# Fitting a nanobody to a bacterial polyketide cyclase

The surface this nanobody covers on its target, a bacterial polyketide cyclase, is mostly helical, with additions from a strand and nearby loops. It mixes aromatic and aliphatic side chains with polar and charged ones. All structures and binding outcomes described here are computed predictions, not measurements.

Target sequence: MAVANIKVTLNCPIEKVWDKVTDLRDFGWRSDIKDIKIIDDKNFVEITKDGIETNFKVIECTKHQCWSFEIENANIKGTWIGKFYSNGDKTTLDFTENIISKKFIFKPFVGLYLRNQQKLYFKDLKEVLNCEEASHVQVL

Starting nanobody: EVQLVESGGGLVQPGRSLTLSCAASGFTSSPNNMGWYRQAPGKQRELVAAILSGSTDYADSVKGRFTISRDNAKNSIYLQMNSLRPEDTALYYCAAVDLGNNYAYWGQGTQVTVSS

Here is the predicted structure of the unmutated complex.
């Protein structure tokens, strides 16, 4: 099992950040995503431009506080926990992933892929929100 | 036909250096996920080094001594092995990993033997 955490503070109000992050129908800002298929109120599938399909099952959705899910695809299973904190005009996003690679021999490539995907996610998020990053801490 | 061909293995003394090469051919497009694995007698195959889009990862036992690199024009990866130890003795395999299909292509391997 691998645990990864990233904590980013953006110069954007929490309402703007939360609405963008949690709107599954508005994924065009994500440069690596081809489609998001909504199955029901707790289940959706992300499909990357590389064709990787990942199943998400919502564990918790508490507005402006927490959004978390179980995740699974052909290569991994685990949990994703997103915590959101407001401080005036700024928002801190505190994302934690607990990941098990299904094939041990591929574990290093899964890790590299997830790291690159995280970098791309926050790059795209800052761009669409048109806001600056105040701080950035990543633990892998 | 997809092929990965390793070269550069051999017998070397402890403390010396060796460079492995792996040439990839037969792919429709250049593989992004490539790396080196090794297998010593009686042991499971283990990661040595992996490369994806310039990002790298290494086994703890080789960090600081081994360096993976990539030449996209030649569809090749390399492993620079410095400060070799007897424990590095193994059959070294090149791999190209297709995460979308959960599959890997393997070379035949090149033997590295570190001995006095």
């Amino acid at each position: 099992m691998a645990v990864a955490n990233i904590k980013v503070t953006l110069n954007c109000p929490i309402e703007k950040v939360w609405d963008k992050v949690t709107d599954l129908r508005d994924f065009g800002w994500r440069s690596d995503i081809k489609d998001i298929k909504i199955i029901d109120d707790k289940n959706f599938v992300e499909i990357t431009k590389d064709g990787i399909e990942t199943n998400f099952k919502v564990i918790e959705c508490t507005k402006h506080q927490c959004w978390s899910f179980e995740i699974e695809n052909a290569n991994i299973k685990g949990t994703w926990i997103g915590k959101f904190y407001s401080n005036g005009d700024k928002t801190t996003l505190d994302f934690t992933e607990n990941i098990i690679s299904k094939k041990f021999i591929f574990k290093p490539f899964v890790g590299l892929y997830l790291r690159n995907q995280q970098k791309l996610y926050f790059k795209d998020l800052k761009e669409v929100l048109n806001c600056e990053e105040a701080s950035h801490v990543q633990v892998l | 036909e997809v092929q990965l061909v390793e070269s550069g293995g051999g017998l070397v003394q402890p403390g010396r250096s060796l460079t492995l090469s792996c040439a990839a051919s037969g792919f429709t497009s250049s593989p992004n996920n490539m790396g080196w694995y090794r297998q010593a007698p009686g042991k499971q195959r283990e990661l040595v080094a992996a490369i994806l889009s310039g990002s790298t990862d290494y086994a703890d036992s080789v960090k600081g001594r081994f360096t993976i690199s990539r030449d996209n024009a030649k569809n090749s990866i390399y492993l620079q092995m410095n400060s070799l130890r007897p424990e590095d003795t193994a059959l070294y395999y090149c791999a190209a990993v297709d995460l979308g299909n959960n599959y890997a292509y393997w070379g035949q391997g090149t033997q590295v033997t570190v001995s006095s």

Numbering runs sequentially along each chain and follows no antibody scheme. At the outset, nanobody framework residues meet target I105, P108 and F109, while the three binding loops, CDR1 to CDR3, reach target residues including F106, F109, L112 and Y113. Each step alters the baseline, the best design so far.

## Step 1: Y103K

Binder Y103, in CDR3, only grazes target F106. With lysine in its place, the design outperforms the starting nanobody in silico and becomes the baseline.

The lysine is just as peripheral, but contacts shift around it. Binder Y37 now meets target F104, and binder V97 and A104 meet target I105, while binder N102 loses its hydrogen bonds to target A74 and K103. The benefit may be indirect, arising from a closer seating on the hydrophobic helix.

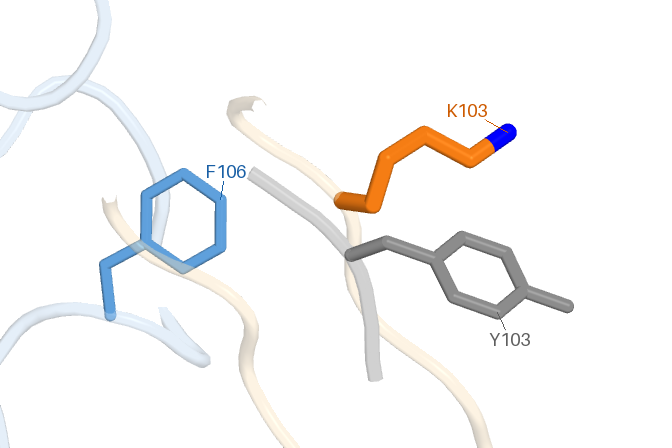
Y103K beside target F106, with the old side chain in gray, the new one in orange and target residues in blue. The close-ups each come from a single predicted structure, whose polar contacts are dashed; the text goes by what most predictions agree on, which may be fewer bonds.

## Step 2: S55F

In CDR2, binder S55 forms a hydrogen bond with target N116. The swap to phenylalanine performs about the same in silico, so serine stays.

The ring lies against target R115, N116 and K119, and binder L52 also reaches N116. However, the serine's hydrogen bond disappears, along with some packing on target N75, F104 and I105. These gains and losses plausibly cancel.

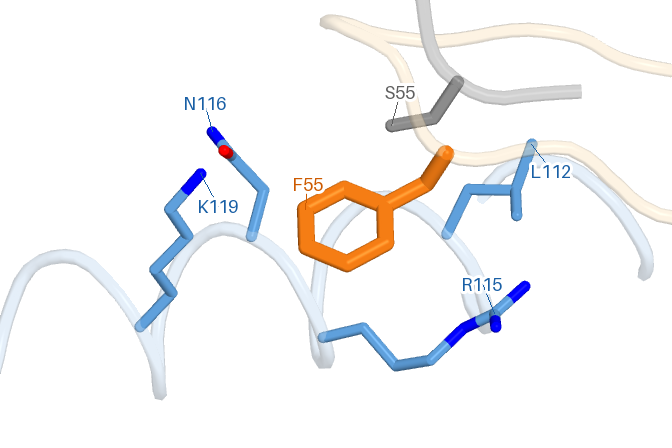
S55F with target L112, R115, N116 and K119.

## Step 3: V97W and K103R

Two CDR3 residues change together: V97, which sits against target I105, F106 and F109, and K103, which brushes target F106. The variant underperforms in silico by a wide margin, and both swaps are dropped.

No reliable binding pose emerges. Tryptophan may be too bulky for the space valine fills, although its effect cannot be separated from that of the arginine.

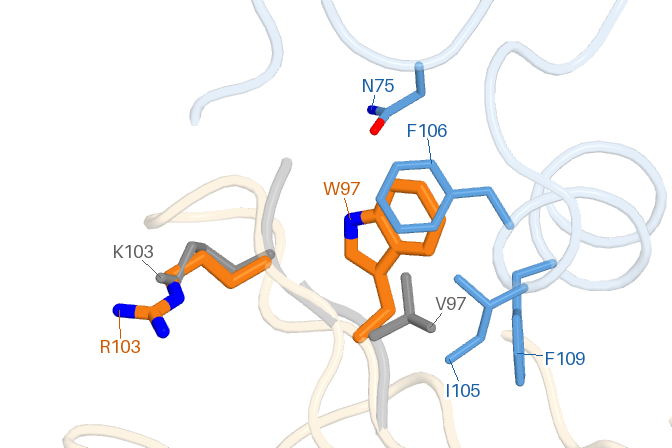
V97W and K103R laid onto the baseline pose, with target N75, I105, F106 and F109.

## Step 4: L52W and L99H

Binder L52, in CDR2, contacts target L112 and Y113. Binder L99, in CDR3, touches target I52, N75 and Y113, and its backbone hydrogen-bonds to N75. Replacing both leucines yields a design that severely underperforms in silico, and the baseline stands.

The nanobody cannot be placed with confidence, so its new contacts are unknown. Tryptophan could crowd the helix, or the more polar histidine could be a poor match for its largely hydrophobic surroundings.

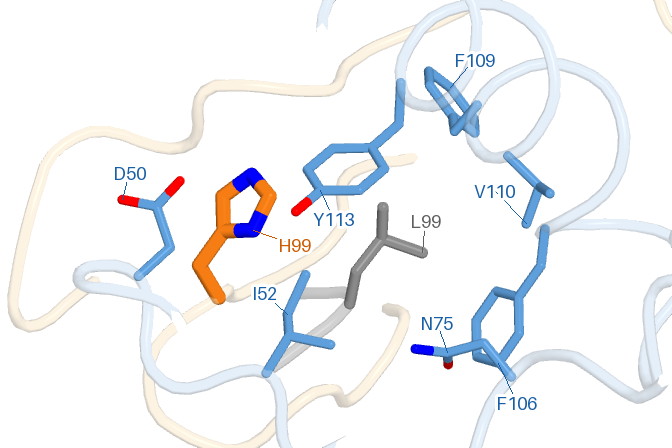
L99H laid onto the baseline pose, with target D50, I52, N75, F106, F109, V110 and Y113.

## Step 5: T56M and D57L

Within CDR2, T56 lies at the fringe of target L112 and R115, and D57 rests on L112. This double swap underperforms the baseline in silico and is set aside.

Binder M56 remains marginal. Binder L57 adds target P108 to the L112 contact, but binder L99 loses touch with target Y113. One reading is that extra hydrophobic surface here buys too little to offset a disturbance elsewhere. Neither swap can be blamed individually.

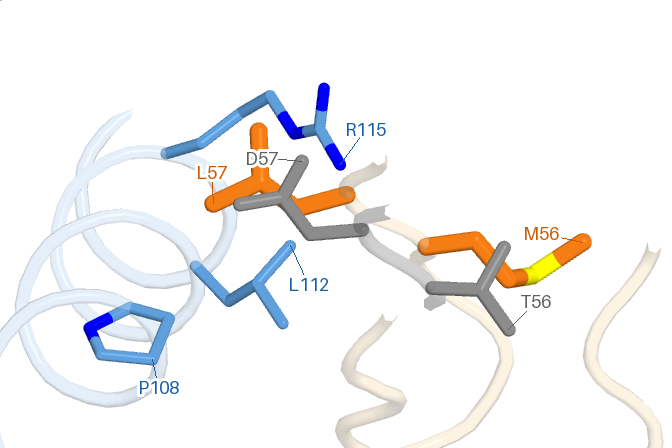
T56M and D57L near target P108, L112 and R115.

## Step 6: L99F and N102T

Both swaps fall in CDR3, where L99 meets target I52, N75 and Y113, and N102 meets target A74 and F106. Together they outperform the baseline in silico and are carried forward.

Binder F99 preserves the backbone hydrogen bond to target N75 and packs against N75, F106, F109 and V110. Binder T102 keeps the same partners as the asparagine. A phenyl ring joining the target's aromatic cluster is an attractive explanation, since it can bury a broad nonpolar face, but the gain belongs to the pair.

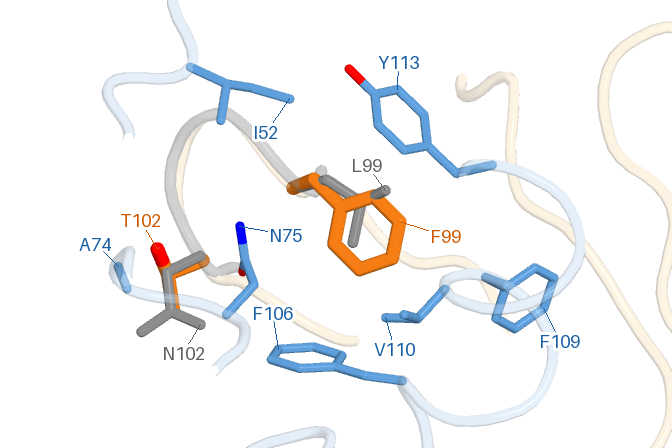
L99F and N102T with target I52, A74, N75, F106, F109, V110 and Y113.

## Step 7: V97Q

Binder V97, still nestled against target I105, F106 and F109, now changes alone. In silico, the glutamine variant underperforms drastically, so valine is retained.

The prediction offers no dependable pose. Glutamine is longer than valine and carries an amide that these three hydrophobic side chains cannot satisfy with hydrogen bonds. Along with step 3, this suggests that the site needs something both compact and nonpolar.

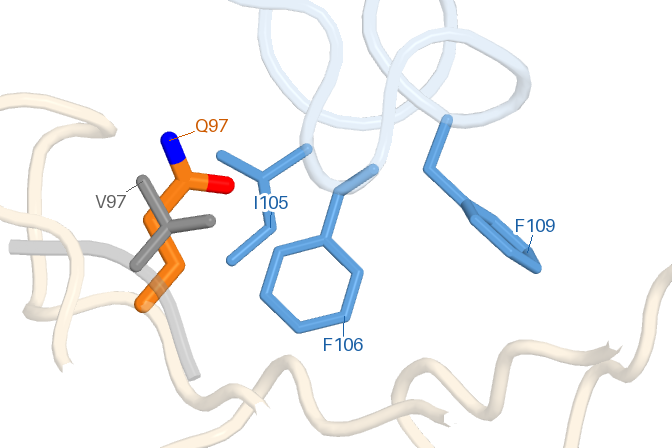
V97Q with target I105, F106 and F109.

## Step 8: S53A

Binder S53, in CDR2, makes only glancing contact with target N116. Alanine roughly matches the baseline in silico and is not adopted.

The contact stays equally faint, and nothing else shifts at the interface. The serine hydroxyl apparently contributes little in this setting.

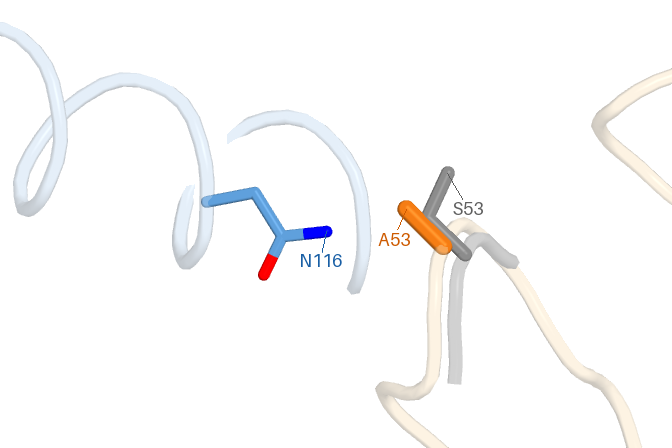
S53A beside target N116.

## Step 9: M34Y

In CDR1, binder M34 scarcely reaches target F109. The tyrosine variant greatly underperforms in silico, leaving methionine in place.

Tyrosine engages F109 no more closely, and binder F99 loses its contact with target V110. That small difference hardly explains so large a drop. This position usually points into a nanobody's core, so a rigid ring may disturb the fold that supports the loops.

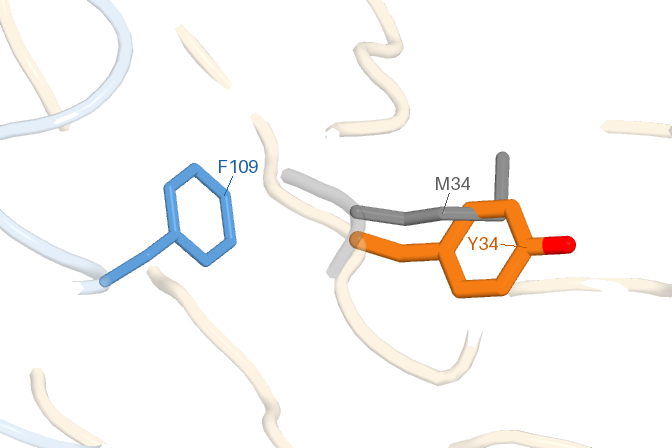
M34Y beside target F109.

## Step 10: N33G

The neighbouring CDR1 residue, N33, leans on target F109. Glycine removes the side chain altogether. The result outperforms the baseline in silico and replaces it.

Binder G33 itself hardly touches F109, but binder L52 now packs against that ring. Binder F99 also gains target Y113, and the backbone of binder T102 hydrogen-bonds to target K103. Removing the asparagine probably lets the surrounding loops settle closer, showing how giving up a direct contact can improve the overall fit.

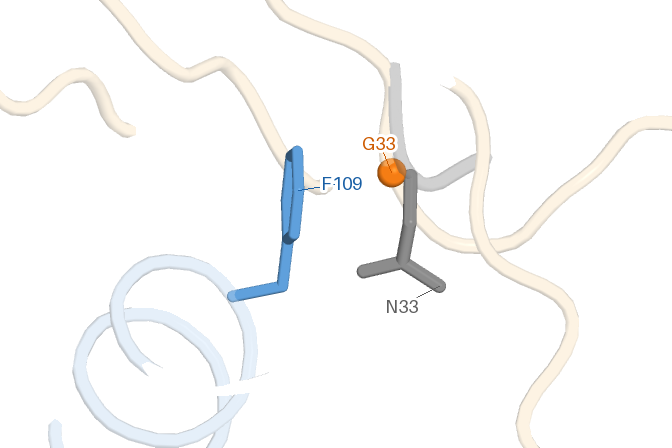
N33G beside target F109.

## Step 11: F99Y

By now binder F99 contacts target I52, N75, F106, F109, V110 and Y113. Tyrosine adds a single hydroxyl to the ring. This variant underperforms in silico, and phenylalanine stays.

Binder Y99 holds on to target I52, N75 and Y113 but loses F106, F109 and V110. Binder V97 also parts from target I105, and binder T102 loses its bond to target K103. The hydroxyl is likely costly to bury, or too large to fit, displacing the ring from the hydrophobic cluster.

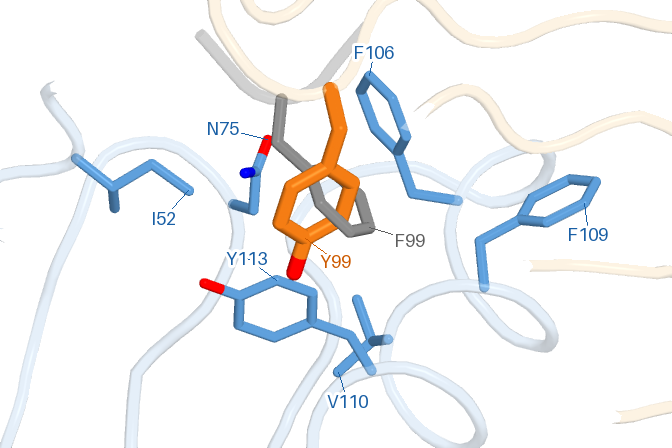
F99Y with target I52, N75, F106, F109, V110 and Y113.

## Step 12: G33T

Threonine restores a side chain at binder position 33, where glycine just skims target F109. The design underperforms heavily in silico, so glycine remains.

There is no trustworthy pose to inspect. Size alone is an unlikely explanation, because the earlier asparagine is accommodated. Threonine branches right next to the backbone, which may put bulk exactly where target F109 needs room.

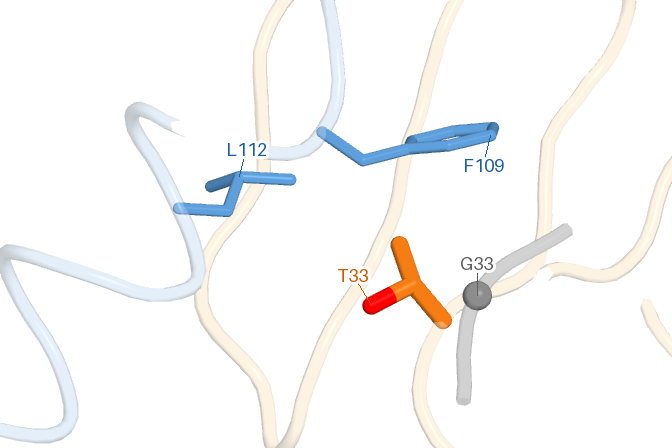
G33T with target F109 and L112.

## Step 13: L52T

Binder L52 now spans target F109, L112 and Y113, with a backbone hydrogen bond to target N116. Shortened to threonine, it gives a design that underperforms sharply in silico and is discarded.

Binder T52 reaches only target L112. Nearby, binder S55 picks up L112 but loses its hydrogen bond to N116. Leucine's length and nonpolar tip seem necessary to bridge the two target aromatic rings.

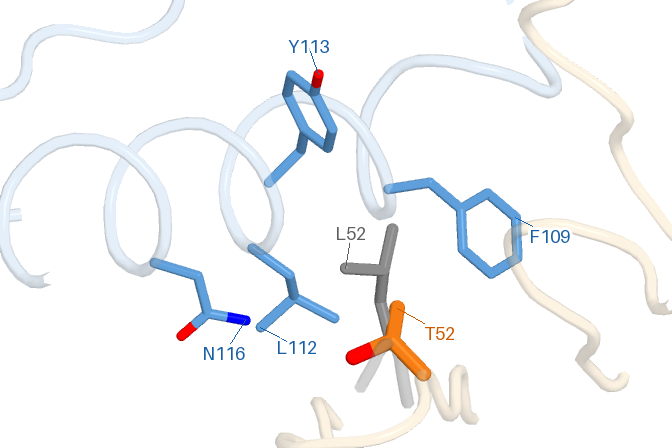
L52T with target F109, L112, Y113 and N116.

## Step 14: S55F

The swap from step 2 returns on a baseline that has since acquired G33, F99 and T102. Binder S55 again starts with a hydrogen bond to target N116. This time phenylalanine outperforms serine in silico and is kept.

The ring covers target L112 as well as R115, N116 and K119. Binder S53 closes on N116, while binder A50 loses target P108. Arginine and lysine have long hydrocarbon stems that can support an aromatic ring. The intervening swaps may position CDR2 to use this surface better, so a neutral result need not hold in another background.

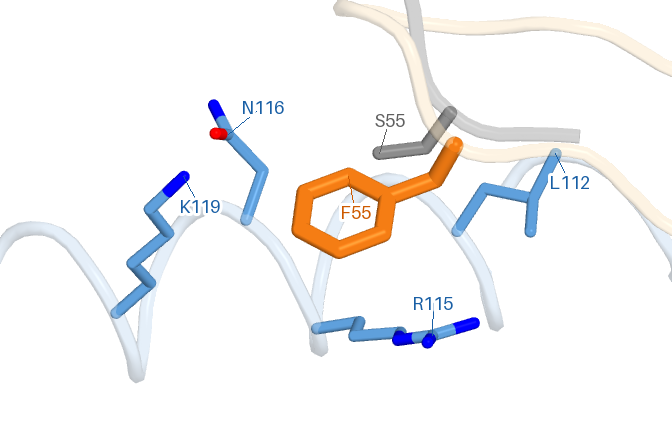
S55F with target L112, R115, N116 and K119.

## Step 15: A104V

Binder A104, in CDR3, abuts target I105. Valine comes out about level in silico, and the baseline keeps alanine.

The larger side chain touches both I105 and F106 of the target, and binder T102 gains a hydrogen bond to target N75. Binder V97, however, loses I105. Packing appears to be redistributed with no net benefit.

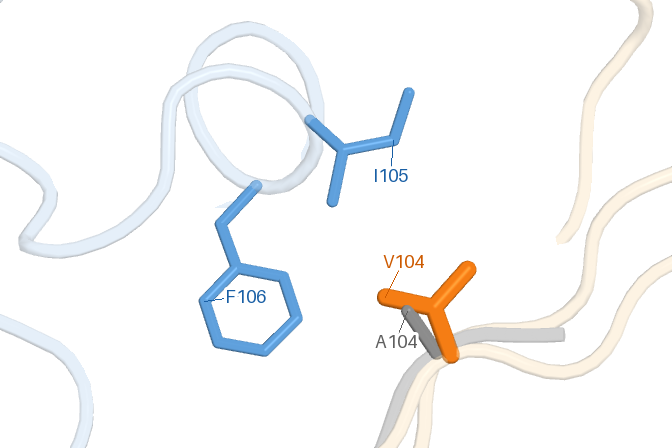
A104V beside target I105 and F106.

## Step 16: D57N

Binder D57, in CDR2, rests against target L112, and asparagine removes its charge while preserving its shape. Performance in silico is essentially unchanged, so aspartate stays.

Binder N57 keeps the L112 contact and adds a hydrogen bond to the backbone of target P108. Such a bond may do little more than replace one to water, and the negative charge seems dispensable.

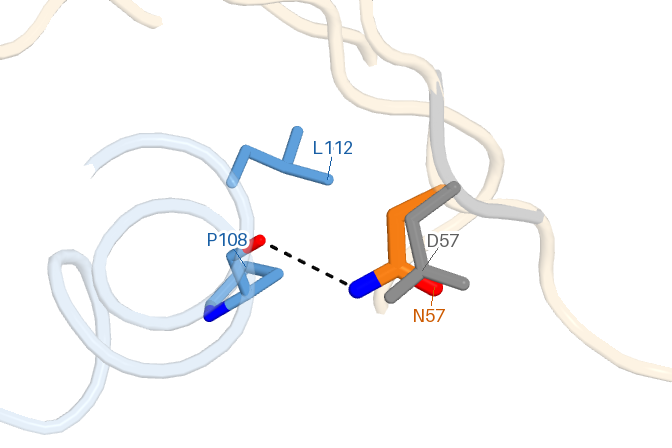
D57N beside target P108 and L112.

## The final design and what the target asks for

The best design is the baseline established in step 14, carrying N33G, S55F, L99F, N102T and Y103K. It far outperforms the starting nanobody in silico, and its interface is predicted with confidence.

Final nanobody: EVQLVESGGGLVQPGRSLTLSCAASGFTSSPNGMGWYRQAPGKQRELVAAILSGFTDYADSVKGRFTISRDNAKNSIYLQMNSLRPEDTALYYCAAVDFGNTKAYWGQGTQVTVSS

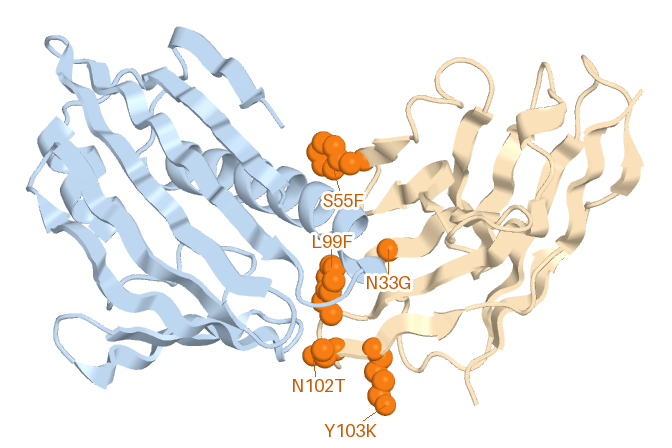
The whole final complex, with the target in pale blue, the binder in pale orange and side chains that differ from the start as orange spheres.

The predictions favor close, nonpolar packing around target I105, F106, F109, L112 and Y113. Binder Y37, L47, A50 and W106 supply part of it, with Y37 also hydrogen-bonding to the backbone of target I105, although no swap tests these positions.

In the binder's loops, the preferred arrangement is a compact hydrophobic valine at 97, a leucine at 52 to bridge target F109 and Y113, and a phenylalanine at 99 among the target's aromatic rings. Glycine at 33 appears to make room for this packing. In that setting, phenylalanine at binder position 55 extends the interface toward target R115 and K119. Lysine is favored over tyrosine at binder position 103, probably indirectly, while binder positions 53, 57 and 104 accept conservative swaps without clear gain.

On the binder, the predictions argue against polar groups at 97 or on the ring at 99, a short polar residue at 52, threonine's branching at 33 and a bulky ring at 34. Tryptophan at 52 or 97 and added hydrophobicity at 56 and 57 are also suspect, though these appear only in paired swaps.